# Reading a nanobody interface, substitution by substitution

An aspartate projects from a helix of the target, with greasy side chains on one side and further acids nearby. It belongs to a helix-turn-helix type 11 domain-containing protein from unclassified Candidatus Nanohaloarchaea, and our binder is a nanobody.

Target sequence: MNQILNPTIEKIMDVLLDHPNVGYSKKELAEAAGISRSALYNSWETLEENKIVREKKKYGGTTLYRLNPDSDLVNHLGKIIDSEITAEKKEIEA

Starting nanobody: QVQLAESGGGLVQAGGSLRLSCAASGRRSRLDAMGWFRQAPGKERDFVAGIVVIFGNEYYADSVKGRFTITRDNYKNTLYLQMDSLKPEDTAVYYCKGLSLNLRSGRLTSVWGQGTLVTVSS

Structure prediction before any mutation:
Amino acid sequence: MNQILNPTIEKIMDVLLDHPNVGYSKKELAEAAGISRSALYNSWETLEENKIVREKKKYGGTTLYRLNPDSDLVNHLGKIIDSEITAEKKEIEA
Amino acid sequence: QVQLAESGGGLVQAGGSLRLSCAASGRRSRLDAMGWFRQAPGKERDFVAGIVVIFGNEYYADSVKGRFTITRDNYKNTLYLQMDSLKPEDTAVYYCKGLSLNLRSGRLTSVWGQGTLVTVSS
């Protein structure tokens, strides 16, 4: 069973899912998620192993990360939502 | 809890335009999809347009394609519906809807706004 969803990971995922095209430094992501930088760093391996984040851009020595839409987990979540919207459209058109 | 508040409705002549806004407020609840529905007097509530936040996919009812445009501001909790080339049959109360997926339970919940009236006169 995939036990990736602890409270810290949920806070990080809330930020990433709410702003899927926005790039964050690790510092910015911790701030937006309302967690310490230490908590973010402790969670970072889990985020990478599950391919939840990907690099968006580099500024000199700073890397910006965004939600990885190619992640199996992220794609599964998006498909659940997409299926609900398309079902709502089909119910009206039928 | 998240609250949705629509604005921008009113009376407009056929062929005119209106822009509806839907502001999301309240505590930190993520909306994974947002959309617009409408209900004309004596009729069922109909889907108008929707957007899936993760994918950016936009969906439109056939009756509004090419005339209406849904957008979401990535930095504000605000959804818009630009309505152009309005027709009398567009007259309805327009409702904003948000969908939230609970990551732990997998449950979908929805929230509705109060509605904003759009009247298109001929």
């Amino acid at each position: 069973m995939n036990q990736i969803l602890n409270p810290t990971i949920e806070k990080i995922m809330d930020v990433l899912l709410d702003h899927p095209n926005v790039g964050y430094s690790k510092k910015e992501l911790a701030e937006a998620a309302g967690i310490s930088r230490s908590a973010l760093y402790n969670s970072w391996e889990t985020l990478e192993e599950n391919k939840i984040v990907r690099e968006k851009k580099k500024y000199g020595g700073t890397t910006l990360y965004r939600l990885n839409p190619d992640s199996d987990l992220v794609n599964h979540l998006g498909k659940i939502i997409d299926s609900e919207i398309t079902a709502e459209k089909k119910e009206i058109e039928a | 809890q998240v609250q949705l508040a629509e604005s921008g409705g009113g009376l407009v002549q056929a062929g005119g335009s209106l822009r509806l806004s839907c502001a999301a407020s309240g505590r930190r609840s993520r909306l994974d999809a947002m959309g617009w529905f409408r209900q004309a007097p004596g009729k069922e509530r109909d889907f108008v347009a929707g957007i899936v936040v993760i994918f950016g996919n936009e969906y439109y009812a056939d009756s509004v394609k090419g005339r209406f445009t849904i957008t979401r501001d990535n930095y504000k909790n605000t959804l818009y519906l630009q309505m152009d080339s309005l027709k009398p049959e567009d007259t309805a109360v327009y409702y904003c809807k948000g969908l939230s997926l609970n990551l732990r339970s997998g449950r979908l919940t929805s929230v509705w706004g109060q509605g904003t009236l759009v009247t298109v006169s001929s």

Numbering runs sequentially along each chain, not by an antibody scheme. All structures and binding effects here are computed, and none has been measured.

That aspartate is the target's D14. The nanobody's CDR1 loop meets it, while CDR2 and CDR3 lie across hydrophobic residues including the target's L17, L77, I80 and I81. Each round alters the parent sequence, the best design so far. Substitutions always belong to the binder.

## The hydrophobic face

What does F55W do in CDR2? Computed binding stays about level. Tryptophan lies against the target's N75, G78, K79 and D82, just as phenylalanine does, so the larger ring seems to fit without adding much. The parent sequence stands.

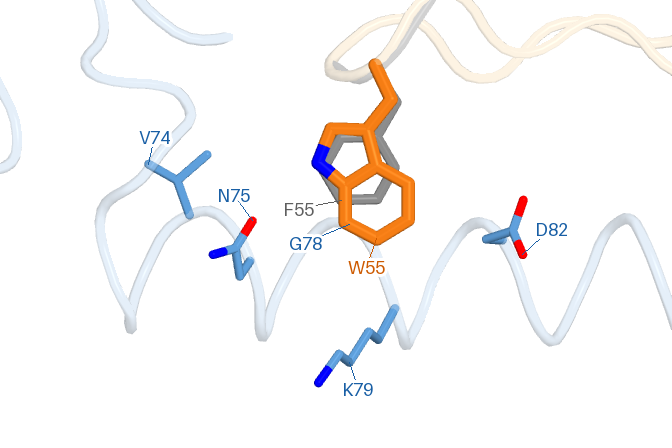
F55W beside the target's N75, G78, K79 and D82, with the old side chain gray, the new one orange and target residues blue. The close-ups each come from a single predicted structure, whose polar contacts are dashed; the text goes by what most predictions agree on, which may be fewer bonds.

How does CDR3 respond to L101Y/L103W? The modelled interface deteriorates sharply, and the variant cannot be placed reliably. The original leucines cover the target's M13, L17, L77, I80 and I81. Rigid aromatics may be too bulky there, though either could be responsible.

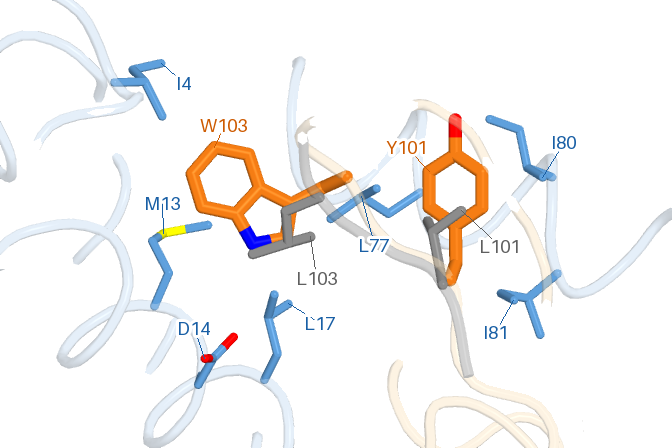
L101Y/L103W near the target's M13, L17, L77, I80 and I81.

And L31Q/F55W? This variant is predicted to bind more tightly and becomes the parent sequence. Tryptophan keeps the same neighbours, and glutamine, like leucine, only grazes the target's D18. Since F55W alone is neutral, L31Q or the pairing appears to matter, but the contacts do not show why.

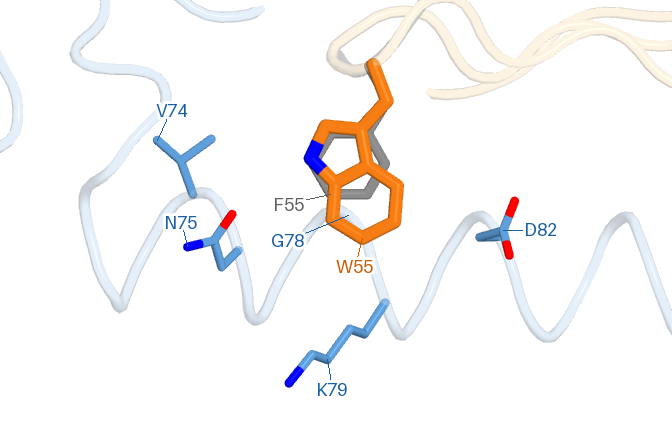
F55W with the target's V74, N75, G78, K79 and D82.

## The acidic patch and the edges of the site

What follows from R30Y/L99Y? Computed binding goes down steeply. The binder's R30 forms a salt bridge with D14 and leans on L17 and D18, whereas Y30 finds no stable partner. Y99 extends from the target's E84 to I85 and hydrogen-bonds to E88. One reading is that these gains cannot repay the lost arginine.

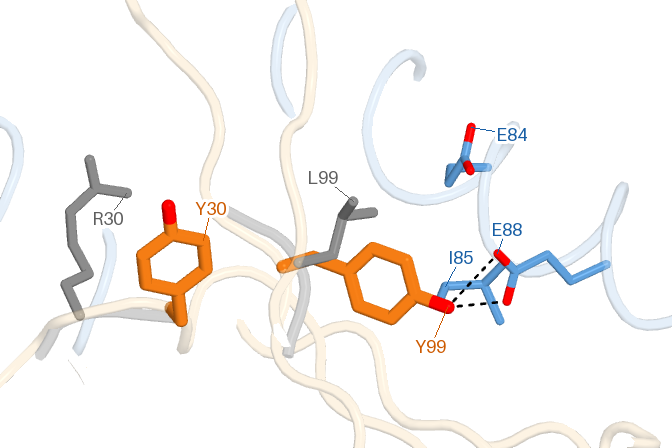
R30Y/L99Y with the target's E84, I85 and E88, the old binder laid onto the new pose.

Where does R30K/A33K/Y59N take us? It is predicted to bind more weakly. K30 preserves the bridge to D14, and K33 rests on the target's I81. N59, however, gives up tyrosine's hydrogen bond to D82 and its packing on I85 and K89. That loss is a plausible cause, although no substitution is tested alone.

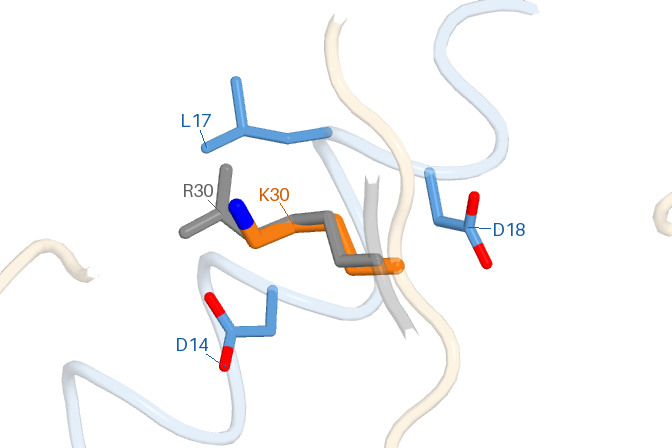
R30K beside the target's D14, L17 and D18.

What about G106L in CDR3? The modelled interface improves, and the substitution joins the parent sequence. Glycine has no lasting contact, while leucine reaches the target's I80. Covering this greasy side chain probably supplies the gain, even though the binder's N57 loses its hydrogen bond to D82.

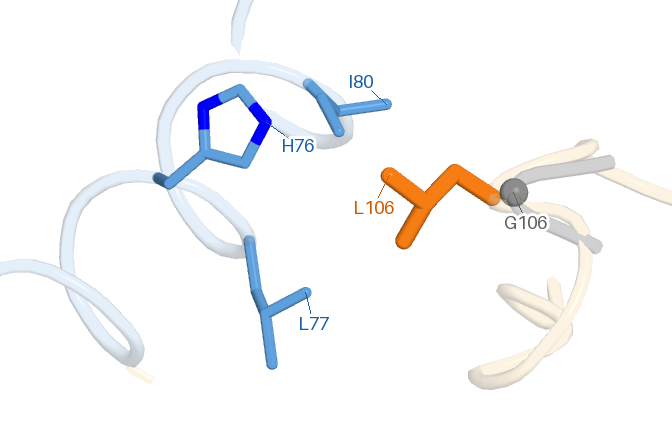
G106L near the target's H76, L77 and I80.

How does R30E/L106I fare? Computed binding falls a long way, with no dependable pose. Glutamate puts a negative charge where arginine faced the acidic D14 and D18. Repulsion seems a likelier culprit than the modest reshaping of the leucine on I80, but the two are not separated.

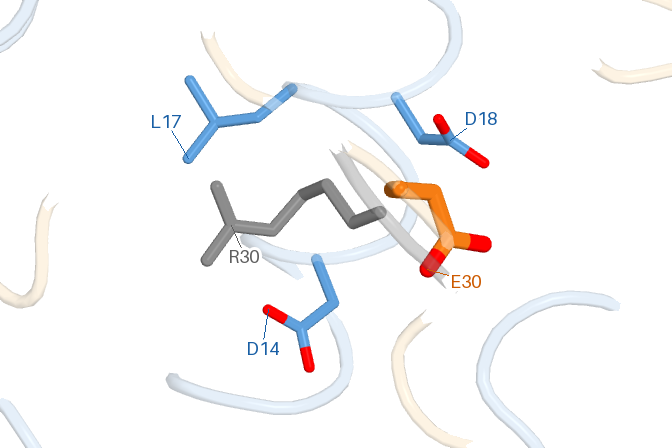
R30E by the target's D14, L17 and D18, the variant laid onto the earlier design's pose.

What happens with R30S/D32L/L101F? The variant is predicted to bind far more weakly, and its position is again uncertain. Serine cannot form R30's salt bridge, leucine replaces an aspartate lying against the target's I81, and phenylalanine brings a ring to L77 and I81. Any of these could upset the fit.

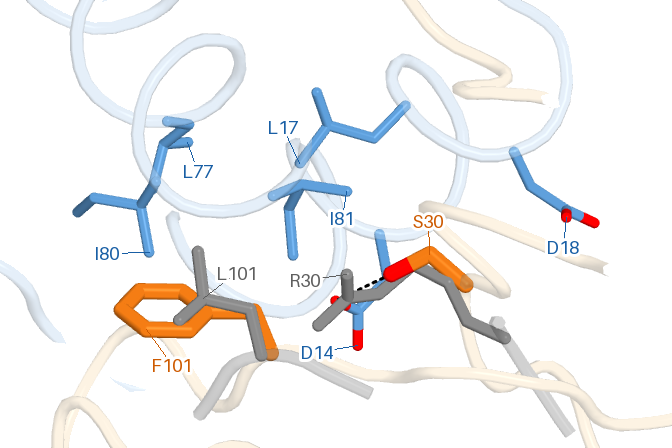
R30S and L101F with the target's D14, L17, D18, L77, I80 and I81.

Now, what of R30M/V52I/L99Y? The modelled interface deteriorates badly. M30 leaves D14 to settle against D18 and H19, and the binder's R72 loses its salt bridge and backbone hydrogen bond to D18. I52 keeps valine's contacts with I81 and D82, and Y99 again bonds to E88. The loosened hold on the acidic patch is suspect, although L99Y has now appeared in two steep declines.

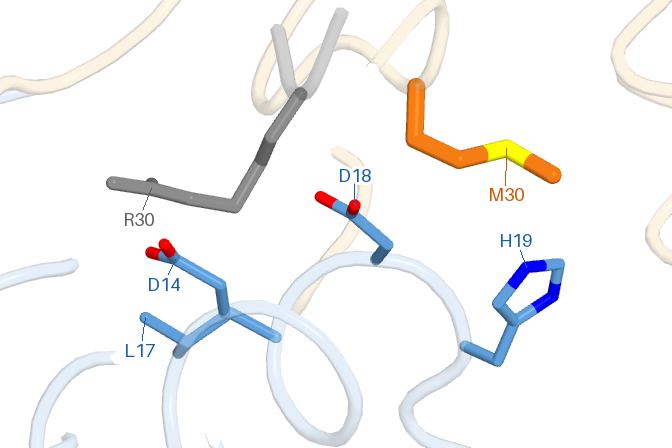
R30M near the target's D14, L17, D18 and H19.

What does R28N/L99F change? Computed binding hardly moves, so the parent sequence stays. N28 drops arginine's salt bridge to D14, while F99 spreads from E84 onto I85 and E88. The effects might cancel, or both might be small. Evidently an aromatic ring can be accommodated at 99.

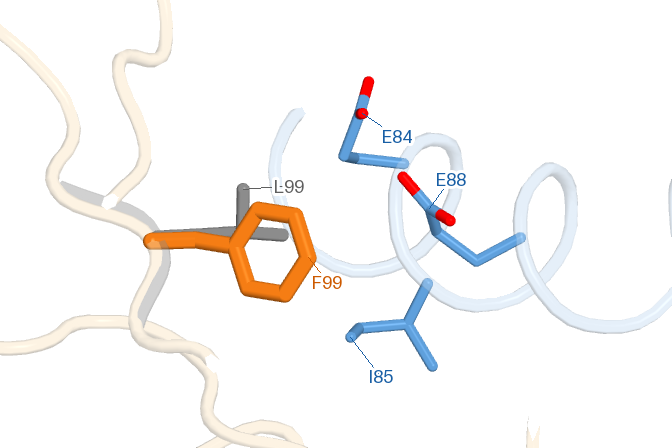
L99F against the target's E84, I85 and E88.

How about D32F? Computed binding goes down dramatically, and no trustworthy pose emerges. Because the binder's D32 touches the target's I81, a hydrophobic replacement might look sensible. The result suggests that there is too little room, or that aspartate helps to shape CDR1.

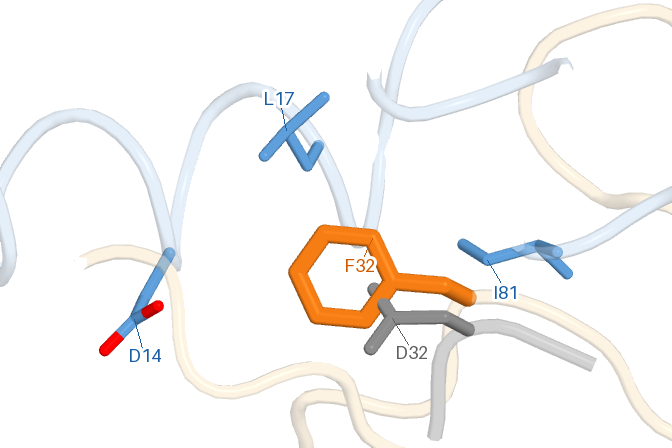
D32F near the target's D14, L17 and I81.

## The CDR3 tip and its surroundings

What is the effect of L103M/R104V? The pair is predicted to bind more weakly. Compared with leucine, M103 keeps the target's M13 but trades L17 for E10. V104 still touches L5 but cannot make arginine's salt bridge to E10. Poorer hydrophobic packing and the missing charge could both contribute.

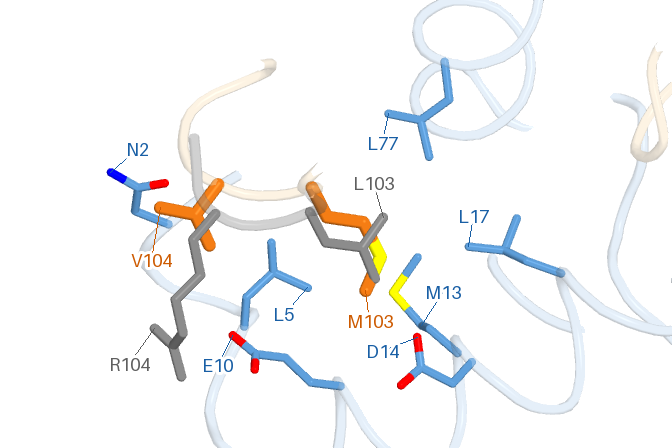
L103M/R104V with the target's L5, E10, M13 and L17.

What do we get from R28H? The modelled interface is essentially unchanged, as is the parent sequence. The salt bridge to D14 disappears, and histidine makes no persistent contact. With no other substitution to compensate, R28's bridge looks dispensable.

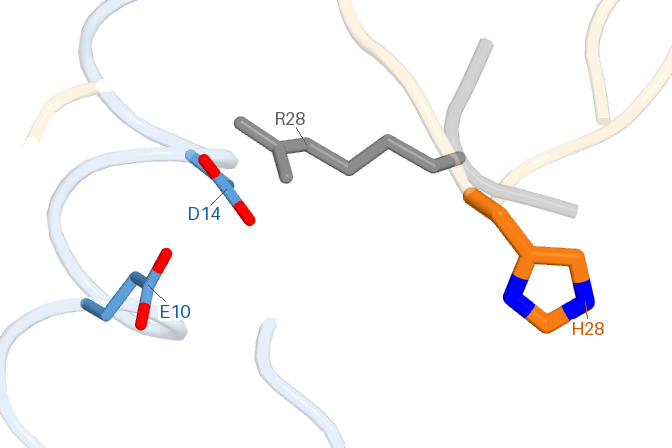
R28H near the target's E10 and D14.

And if we make Y59N/L103I/L106T? Computed binding goes down. N59 keeps I85 but loses the hydrogen bond to D82, I103 keeps M13 but lets go of L17, and the smaller T106 still touches I80. The losses at 59 and 103 echo earlier rounds, which points to them without proving either.

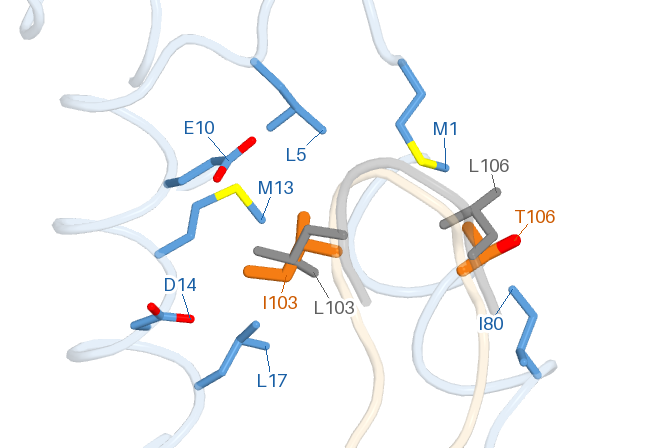
L103I and L106T with the target's M13, L17 and I80.

## The loops around the target's L17

What does I54S do? It is predicted to bind much more weakly. Isoleucine nestles among the target's L17, L67 and G78. Serine instead hydrogen-bonds to the backbone of L17 and touches P20, while the neighbouring W55 slips off N75 and K79. A polar bond apparently cannot replace filling this hydrophobic space.

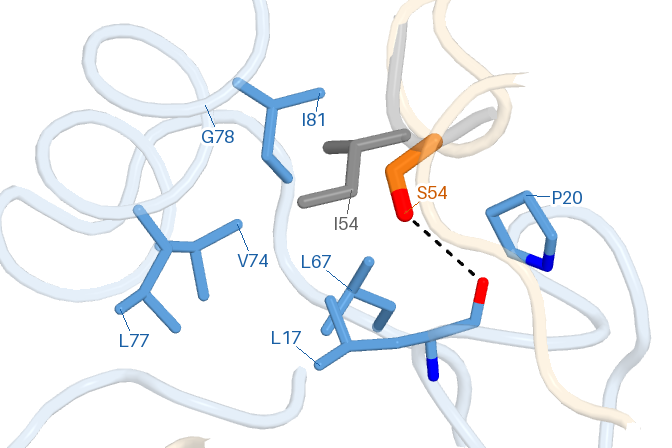
I54S among the target's L17, P20, L67 and G78.

How does R30Y/D32S/R104Y compare with the parent sequence? The modelled interface deteriorates. Y30 lies on L17 and D18, Y104 on L5 and E10, and S32 keeps I81. The salt bridges to D14 and E10 are gone, suggesting that rings lying near these acids are poor stand-ins for positive charge.

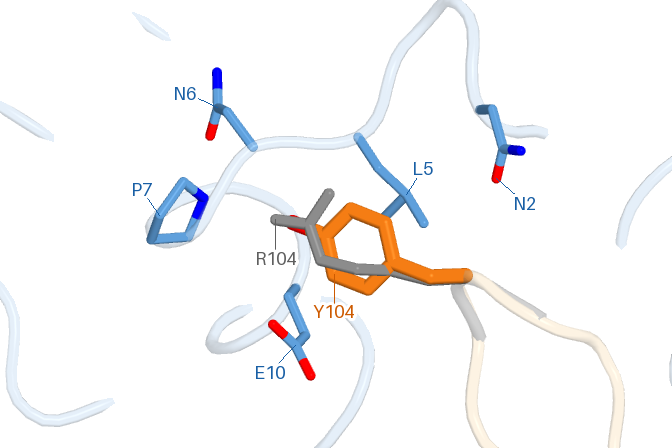
R104Y near the target's L5, P7 and E10.

What comes of G50Y/V53I? Computed binding drops. Y50 packs on I85, which glycine only brushes, and hydrogen-bonds to E88, while I53 keeps valine's contact with P20. Meanwhile the binder's framework residues F37 and D46 lose E88 and I92, respectively. The tyrosine may be wedging the surfaces apart.

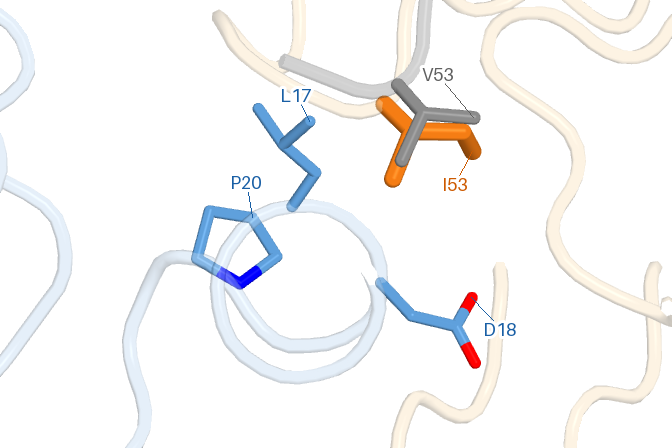
V53I beside the target's L17, D18 and P20.

What about M34L/S100R/T109S? The variant is predicted to bind more tightly and becomes the parent sequence. R100 forms a salt bridge with D14, where serine had no steady partner, and the binder's W55 gains a hydrogen bond to N75. Position 34 still only skims I85, and 109 remains out of contact. The new bridge is an attractive explanation, but the credit belongs to the set.

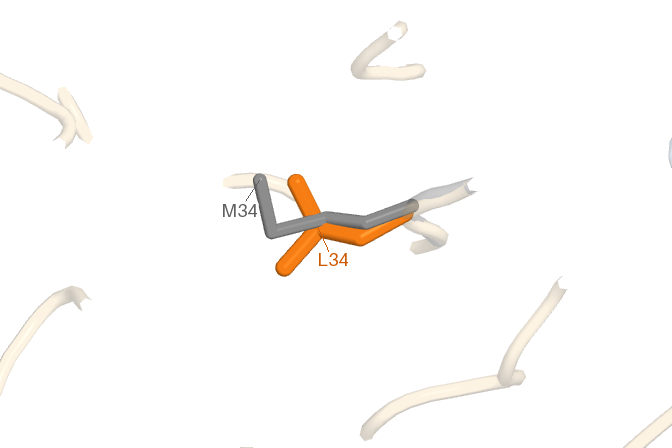
M34L, with no target residue close enough to be drawn.

## The whole interface

This is the best design overall, carrying L31Q/M34L/F55W/S100R/G106L/T109S. It has a confidently modelled interface and is predicted to bind far more tightly than the starting nanobody.

Final sequence: QVQLAESGGGLVQAGGSLRLSCAASGRRSRQDALGWFRQAPGKERDFVAGIVVIWGNEYYADSVKGRFTITRDNYKNTLYLQMDSLKPEDTAVYYCKGLRLNLRSLRLSSVWGQGTLVTVSS

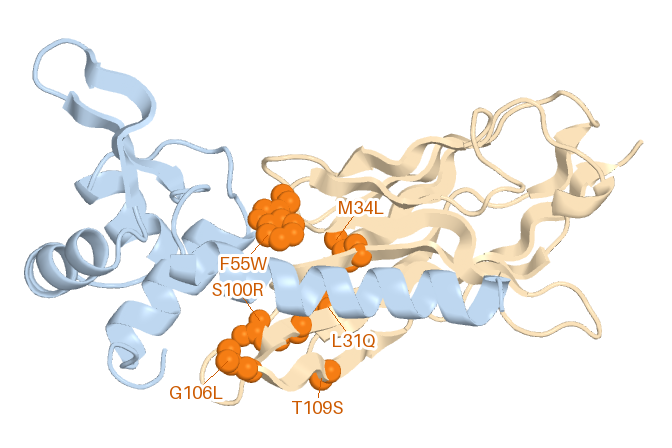
The final complex, with the target pale blue, the binder pale orange and side chains that differ from the start as orange spheres.

So what does this target want? The predictions favor positive charge facing its acids: the binder's R30 and R100 at D14, R72 at D18 and R104 at E10. Every variant replacing R30 fares worse, although each carries other substitutions too, whereas R28 can go at little cost.

On the hydrophobic face, they favor aliphatic side chains, most clearly I54 by the target's L17 and L67 and L106 on I80, with leucines also retained at 101 and 103. Position 55 accepts phenylalanine or tryptophan, and tyrosine at 59 supplies both packing and a hydrogen bond to D82.

They argue against a small polar residue at 54 and phenylalanine at 32 and, less directly, against acid at 30 or aromatic bulk at 50, 101 and 103. A new hydrogen bond is worth little in these models if established packing or charge pairing is lost along the way.